Client: The target is Immunity protein 10 from Micromonosporaceae.

Target sequence: MNTPRLHADAIDVWETDDDLTLTLNTGGVTLMHIRARYDGWIDEVINSAGVAGPGPSSWTLIGRELSLELGAKSAAVLGLPQDCLVRLDVDDEAISRVRAALLEILHSACYLVDTPEGRLRS

Starting minibinder: GILEELQEELQIVKRQMMATKKFKKYLEYLIIEVKENGGVPNPKEIIKLLEEAIVETEKVFEVLVAKKEIVKELIRLVKEALQ

Predicted complex (target, then binder):
């Protein structure tokens, strides 16, 4: 049985007039995009095949571990686990960019827990 | 210049749109809290006020959508004038 942990070794943050997108890559190919359209009420996860589903109901970023809780329908559409775990093998500056992007993109409550710099959400 | 100012305004509008969506989500959270945990003397009245605030928040969002399009058009026109 495969562990549901995914792995990303690069990230990009893209902004256009229509959307803000965080892209997670693994081995030079897209693992997923996490996107908010400015004109829309719903954020999205887009899988490696370009299929979009509703964004997570909750998320956390603890150190380099990104956790996304997807609804059952979203997970099925995307071919991803409902408890989607992504290891971010990137530097601290990239982690800060991911955190800032997700806080802007995702409308879910953030469970921002320990960082070396302090403060916990809950 | 004027082009830079308009581009900054477009960024502000985009951030305001995202913040407005988050505010609606917060109001929805407050409704859930009142329904599940109470802690207020008039829960039905509070929920009604929160629902009304959601409607007003959605109206603010529609204004921001229109403003975004206006700023985008102004940027296009200024770029043409600077040709």
């Amino acid at each position: 049985m495969n562990t549901p942990r995914l792995h990303a070794d690069a990230i990009d943050v893209w902004e256009t007039d229509d959307d803000l997108t965080l892209t997670l890559n693994t081995g030079g190919v897209t693992l997923m995009h996490i996107r908010a359209r400015y004109d829309g009420w719903i954020d999205e996860v887009i899988n490696s095949a370009g299929v979009a589903g509703p964004g997570p109901s909750s998320w956390t970023l603890i150190g380099r571990e990104l956790s996304l809780e997807l609804g059952a329908k979203s997970a099925a559409v995307l071919g991803l686990p409902q408890d989607c775990l992504v290891r971010l093998d990137v530097d601290d500056e990239a982690i800060s960019r991911v955190r800032a992007a997700l806080l802007e993109i995702l409308h879910s409550a953030c469970y921002l827990v320990d960082t070396p710099e302090g403060r916990l959400r809950s | 210049g004027i082009l830079e100012e308009l581009q900054e305004e477009l960024q502000i509008v985009k951030r305001q749109m995202m913040a407005t969506k988050k505010f609606k989500k917060y109001l929805e959270y407050l409704i859930i809290e009142v329904k599940e945990n109470g802690g207020v003397p008039n829960p039905k009245e509070i929920i009604k006020l929160l629902e009304e605030a959601i409607v007003e928040t959605e109206k603010v969002f529609e204004v921001l959508v229109a403003k975004k399009e206006i700023v985008k058009e102004l940027i296009r026109l200024v770029k043409e004038a600077l040709q």

Consultant: All structures and outcomes here are computed predictions, plausible but not verified by measurement.

Client: Should I prioritize Met18Arg/Lys21Met/Lys24Thr when choosing which binders to make?

Consultant: No, predicted binding falls sharply. In the binder's first helix, Met18 rests against target Tyr38 and Lys24 against target Trp41, while Lys21 hydrogen-bonds to the target backbone at Arg37 and Gly40. Methionine cannot replace those bonds, which may contribute, but the design has no reliable pose to inspect. The starting binder remains our template, the best design so far.

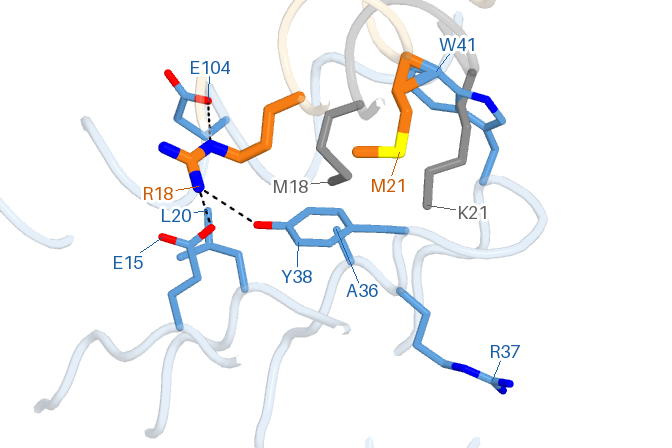
Met18Arg and Lys21Met near target Arg37, Tyr38 and Trp41, with old side chains gray, new ones orange and target residues blue. The close-ups each come from a single predicted structure, whose polar contacts are dashed; some don't hold up in repeat predictions, and the text doesn't count them.

Client: Would Lys21Ile/Lys24Trp bind better or worse than the template?

Consultant: Much worse, by prediction, with no dependable placement. Isoleucine lacks the amine that Lys21 offers the target backbone, and tryptophan at 24 may crowd target Trp41. Either could be responsible.

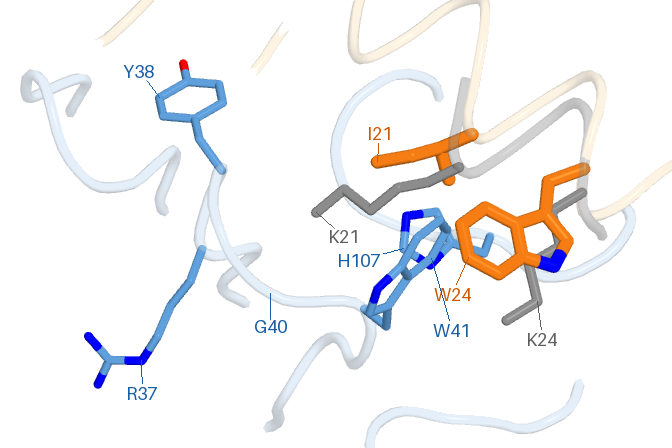
Lys21Ile/Lys24Trp laid onto the template's pose, near target Arg37, Gly40 and Trp41.

Client: Where does Lys22Ile/Lys25Leu belong: stronger binder, weaker binder or no change?

Consultant: A weaker binder, as modelled. In the template, Lys22 hydrogen-bonds to the backbone of target Leu103, and Lys25 lies against target His107 and Ser108. Branched hydrocarbons may suit these polar groups less well than flexible lysines, though the new contacts are uncertain.

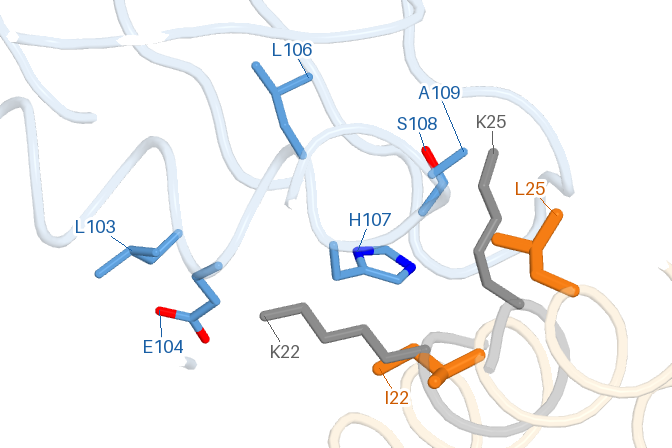
Lys22Ile/Lys25Leu beside target Leu103, His107 and Ser108.

Client: What does Gln11His/Lys14Ile/Lys22Ile do to affinity?

Consultant: It greatly reduces predicted affinity, and no clear pose emerges. Binder Gln11 only grazes target Glu15, but Lys14 forms salt bridges with target Glu15 and Asp17 and bonds to the backbone of Thr16. Isoleucine can do neither, a plausible cost alongside the loss of the binder's Lys22 amine.

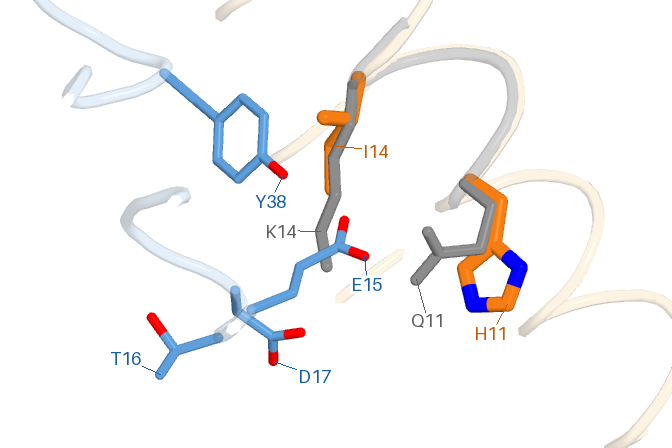
Gln11His and Lys14Ile laid onto the template's pose, near target Glu15, Thr16 and Asp17.

Client: How would you characterise Glu28Gln/Lys68Arg?

Consultant: Unfavourable: modelled binding suffers. Lys68, in the binder's second helix, bonds to the backbone of target Asp17 and pairs with Asp18 and Asp39. Arginine keeps the Asp17 and Asp18 contacts but loses Asp39, so its broader tip may fit these loops differently. Binder position 28 has no lasting contact either way, though it could act indirectly.

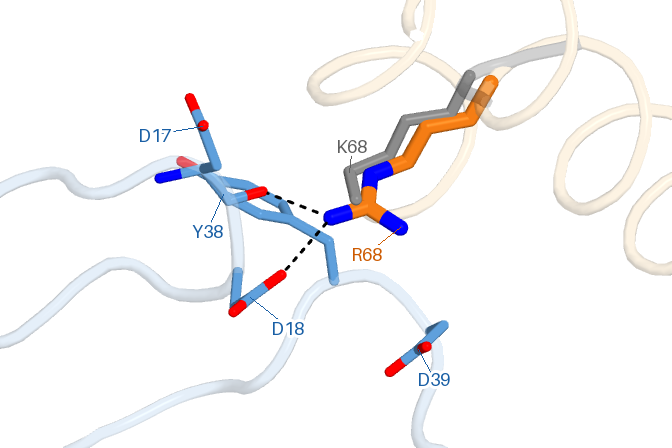
Lys68Arg beside target Asp17, Asp18 and Asp39.

Client: If Met17Tyr/Lys22Leu were built, would it beat the template?

Consultant: Probably not; it is expected to fall far short. Binder Met17 nestles against target Tyr38 and Asp39, where a rigid ring may not fit, and leucine at 22 cannot bond to target Leu103 as lysine does. Without a trustworthy pose, both explanations are tentative.

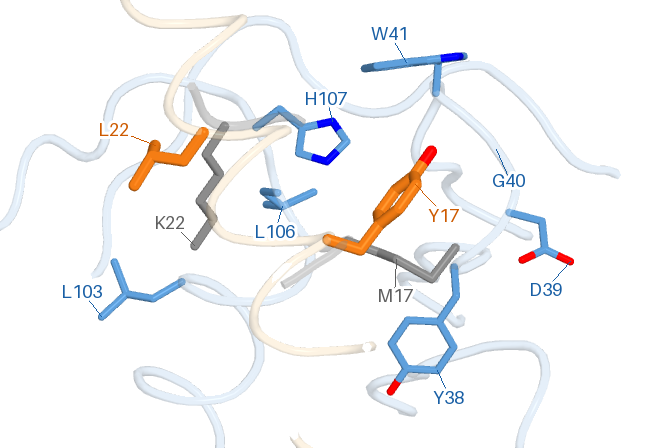
Met17Tyr/Lys22Leu laid onto the template's pose, near target Tyr38, Asp39 and Leu103.

Client: Does Glu51Arg/Lys68Gln/Glu73Lys deserve priority?

Consultant: No, computed binding drops steeply and the placement becomes uncertain. Glutamine removes the binder's charge facing target Asp18 and Asp39. Binder Glu51 and Glu73 have no persistent target contacts, but reversing their charges might disturb the helix, so I cannot single out position 68.

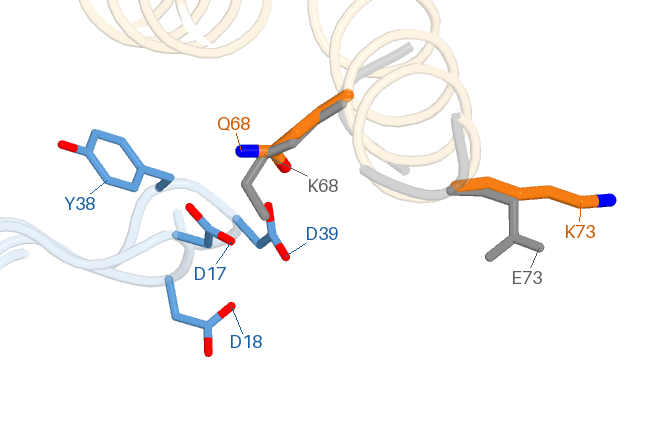
Lys68Gln and Glu73Lys laid onto the template's pose, with target Asp17, Asp18 and Asp39.

Client: Is Leu10Lys/Met17His better or worse than the template?

Consultant: Far worse in the predictions, with no settled pose. Binder Leu10 only brushes target Asp17, whereas Met17 lies against target Tyr38 and Asp39. Histidine is more polar and less pliable than methionine and may fill that space poorly, although its effect is not isolated.

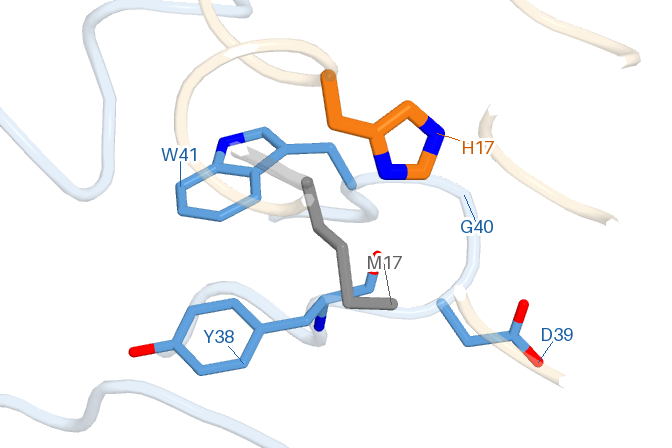
Met17His beside target Tyr38 and Asp39.

Client: Is Lys14Asn/Lys21Val stronger, weaker or unchanged?

Consultant: Much weaker, as predicted. Asparagine lacks the charge and reach that Lys14 brings to target Glu15 and Asp17, and a valine side chain cannot bond to the backbone of target Arg37 or Gly40. The new pose is unresolved, but the binder probably loses its hold at both sites.

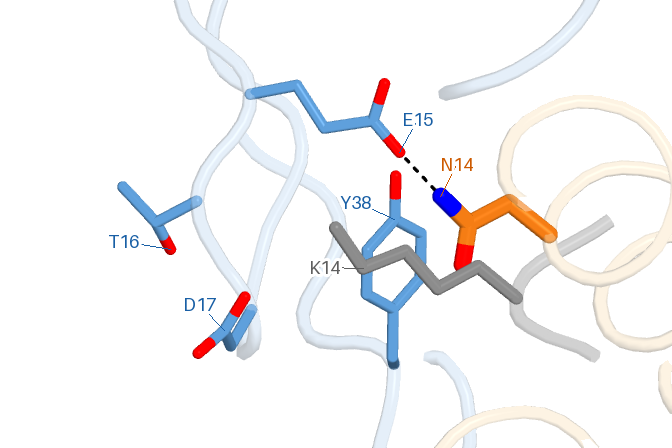
Lys14Asn near target Glu15, Thr16 and Asp17.

Client: What happens to affinity with Lys14His/Lys68Gly?

Consultant: Predicted affinity goes down, and the new contacts cannot be assigned. Both binder lysines face acidic target residues around Asp17. Histidine is mostly neutral, while glycine has no side chain and tends to loosen helices, so charge pairing and helix stability may both suffer.

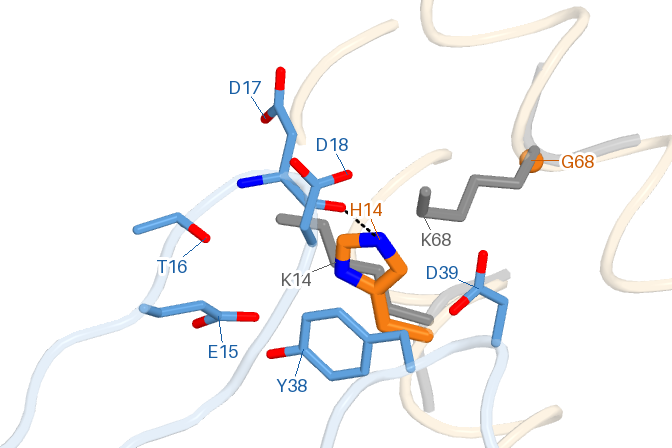
Lys14His/Lys68Gly near target Glu15, Asp17, Asp18 and Asp39.

Client: What is the effect of Leu10Arg/Met18His?

Consultant: Strongly unfavourable for modelled binding. Arginine at 10 might seem a good partner for nearby target Asp17, but no convincing pose supports that pairing. Histidine at 18 may also be a poor replacement for methionine's flexible, nonpolar surface against target Tyr38.

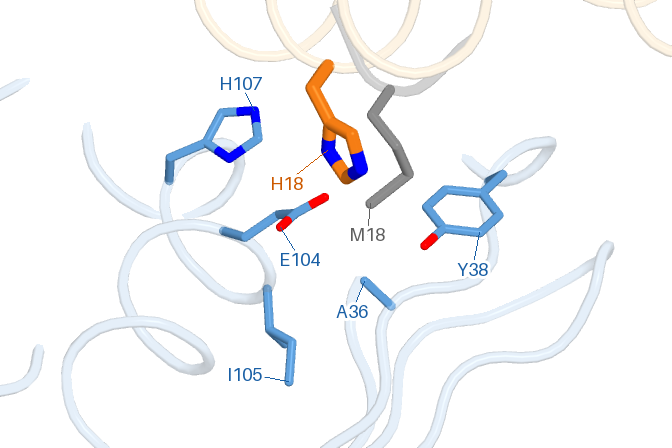
Met18His beside target Tyr38 and His107.

Client: Would Lys21Ile/Lys24Arg/Lys72Asp outperform the template if made?

Consultant: Probably not; its predicted binding is far poorer, and its position is unclear. Arginine keeps the charge at 24, but isoleucine again gives up Lys21's hydrogen bonds. Binder Lys72 forms a salt bridge with target Asp18, so aspartate there could turn attraction into repulsion.

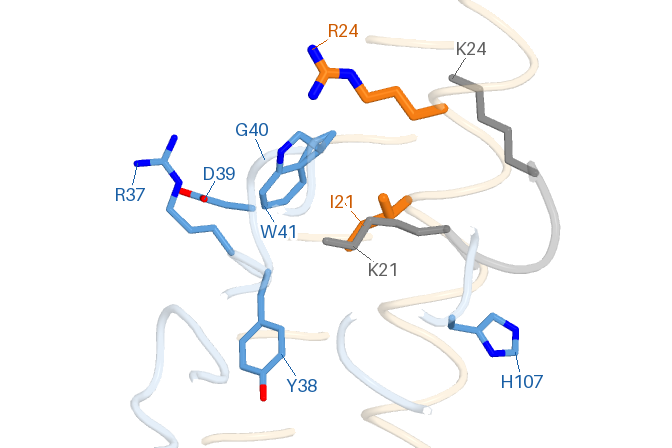
Lys21Ile and Lys24Arg near target Arg37, Gly40 and Trp41.

Client: Should I prioritize Lys68His/Glu69Ser?

Consultant: Yes, predicted binding rises substantially, and this becomes the template. His68 keeps the hydrogen bond to the backbone of target Asp17 without the salt bridges to Asp18 and Asp39, so those are dispensable here. Ser69 makes no lasting contact, but it removes a negative charge close to target Asp39. Relief of that repulsion is a plausible reason, though the substitutions are not separated.

Elsewhere, binder Val65 now meets target Asp39, and Lys14 shifts against target Glu15, losing its contact and salt bridge with Asp17. Binder Arg15 loses its bridge to Glu15.

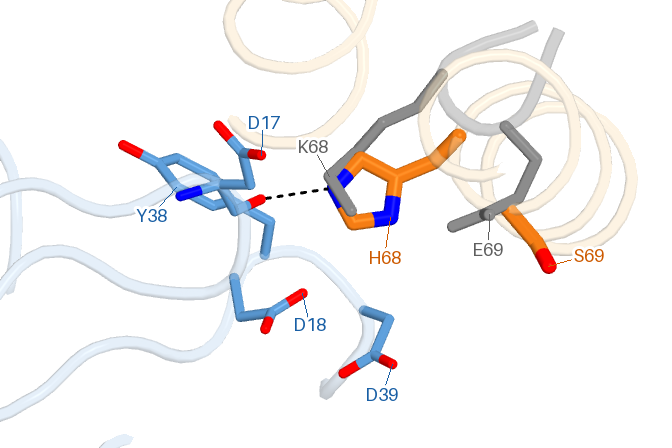
Lys68His/Glu69Ser beside target Asp17, Asp18 and Asp39.

Client: Would Glu58Ile/Val65His bind better or worse than this new template?

Consultant: Much worse, according to the predictions. In the binder's second helix, Ile58 still touches target Trp41 and His65 still touches target Asp39, as their predecessors do. The contacts do not explain the drop.

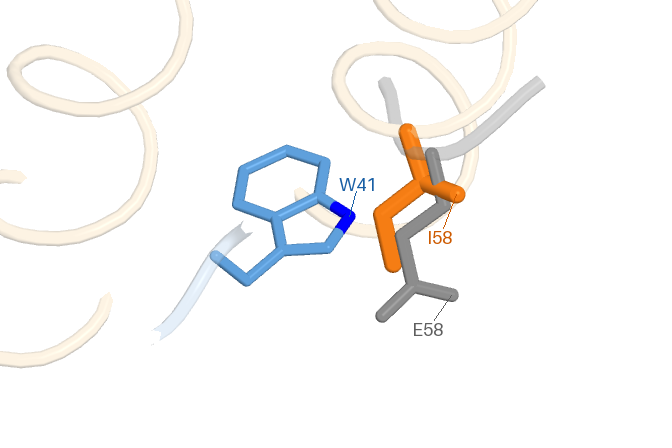
Glu58Ile beside target Trp41.

Client: Which bin takes Gln11Met/Lys21Val/Phe61Tyr: stronger, weaker or no change?

Consultant: Weaker by a wide computed margin, with no reliable pose. Binder Gln11 is peripheral, but the template's Lys21 bonds to the target backbone at Arg37, Tyr38 and Gly40, which valine's side chain cannot do. Binder Phe61 sits against target Asp39 and Trp41, where an added hydroxyl may also be hard to accommodate.

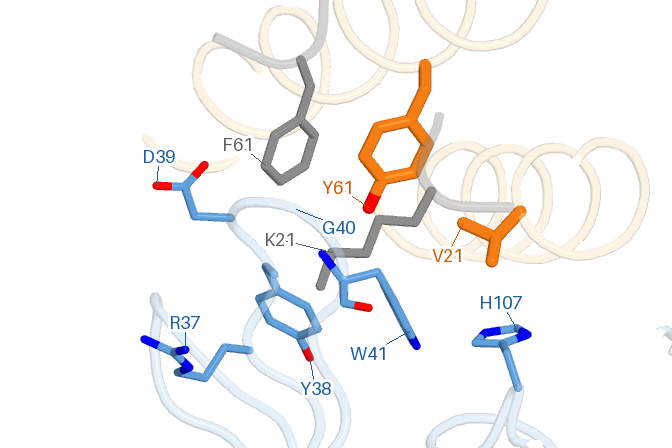
Lys21Val and Phe61Tyr near target Tyr38, Asp39 and Trp41.

Client: How does Lys14Arg/Phe61Met affect affinity?

Consultant: It reduces expected affinity greatly and leaves the pose in doubt. Arginine preserves the charge but may not reproduce lysine's geometry at target Glu15 and Thr16. Methionine removes the binder's aromatic ring beside target Trp41. Either mild-looking substitution could be costly.

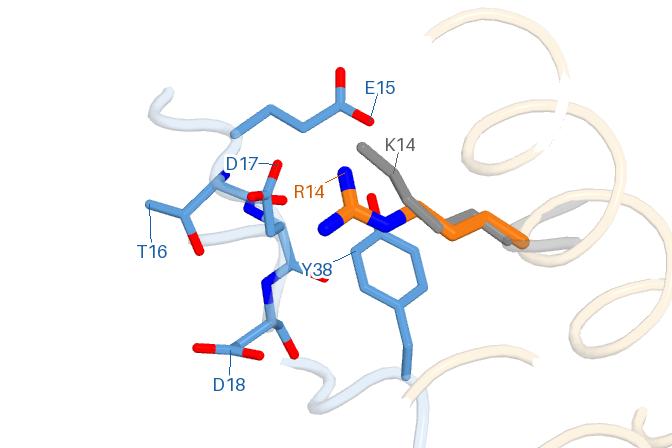
Lys14Arg laid onto the template's pose, near target Glu15, Thr16 and Tyr38.

Client: How would you describe the effect of Lys14Tyr/Met18Leu/Lys24Thr?

Consultant: Very unfavourable for predicted binding. Tyrosine gives up the salt bridge to target Glu15, leucine alters the shape facing target Tyr38, and threonine shortens the side chain that reaches target Trp41. The design has no dependable placement, and any of these might contribute.

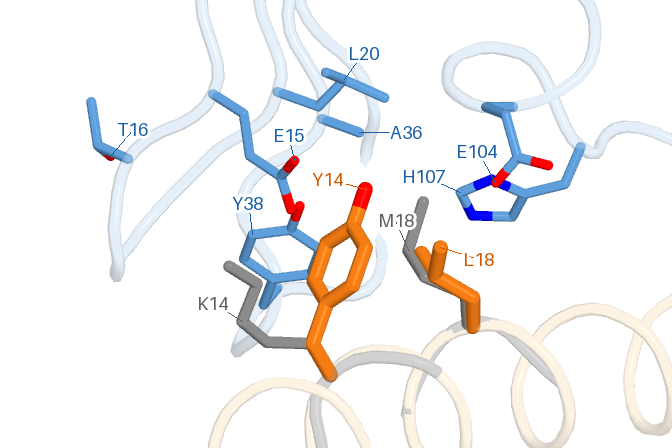
Lys14Tyr and Met18Leu laid onto the template's pose, near target Glu15, Tyr38 and His107.

Client: If built, would Gln11Arg/Ile46Thr/Glu62Ala beat the template?

Consultant: Most likely, yes; predicted binding improves, and these substitutions are kept. Binder Gln11 only skims target Glu15, as Glu62 does target Trp41, and Ile46 has no stable contact. None of the replacements holds a steady contact. Binder Lys14 now leans on target Asp17 instead of Glu15, while retaining its Glu15 salt bridge. These small shifts do not clearly explain the gain.

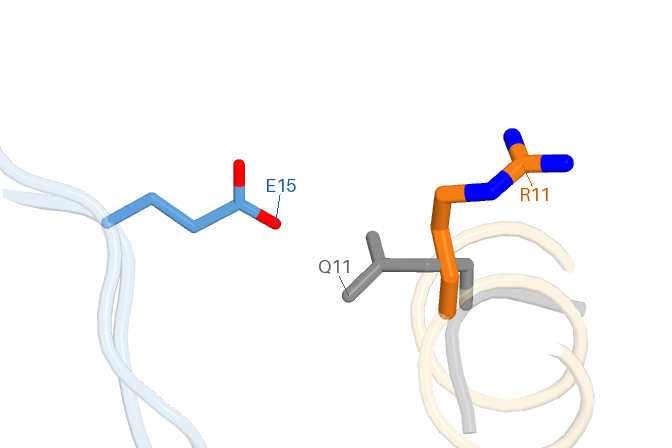
Gln11Arg near target Glu15.

Client: Which design is best overall?

Consultant: The one carrying Gln11Arg/Ile46Thr/Glu62Ala/Lys68His/Glu69Ser. It is predicted to bind far better than the start, and its interface is modelled with confidence.

Final sequence: GILEELQEELRIVKRQMMATKKFKKYLEYLIIEVKENGGVPNPKETIKLLEEAIVETEKVFAVLVAKHSIVKELIRLVKEALQ

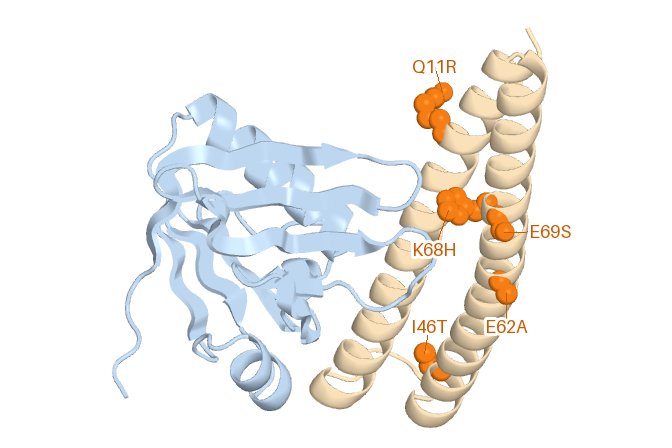
The final complex, with the target pale blue, the binder pale orange and side chains that differ from the start as orange spheres.

Client: What does this target want from a binder?

Consultant: In the binder's first helix, the predictions favor lysine at 14, pairing with target Glu15 and bonding to the Thr16 backbone, and lysine at 21, reaching the target backbone at Arg37, Tyr38 and Gly40. Flexible Met17 and Met18 cover target Tyr38, while binder Lys24 joins Glu58 and aromatic Phe61 from the second helix around target Trp41. Binder Lys25, Tyr26 and Tyr29 extend the interface to target His107, Tyr111 and Leu112, respectively.

Facing the target's acidic loops, the favored combination is a compact Val65 against Asp39, His68 bonding to the Asp17 backbone, a neutral Ser69, and a positive Lys72 paired with Asp18.

The predictions argue against acidic side chains near target Asp18 and Asp39, and against replacing the binder's Lys14, Lys21, Met17, Met18 or Phe61. Every design changes several residues together, so these preferences are firmer for the combinations than for any single position.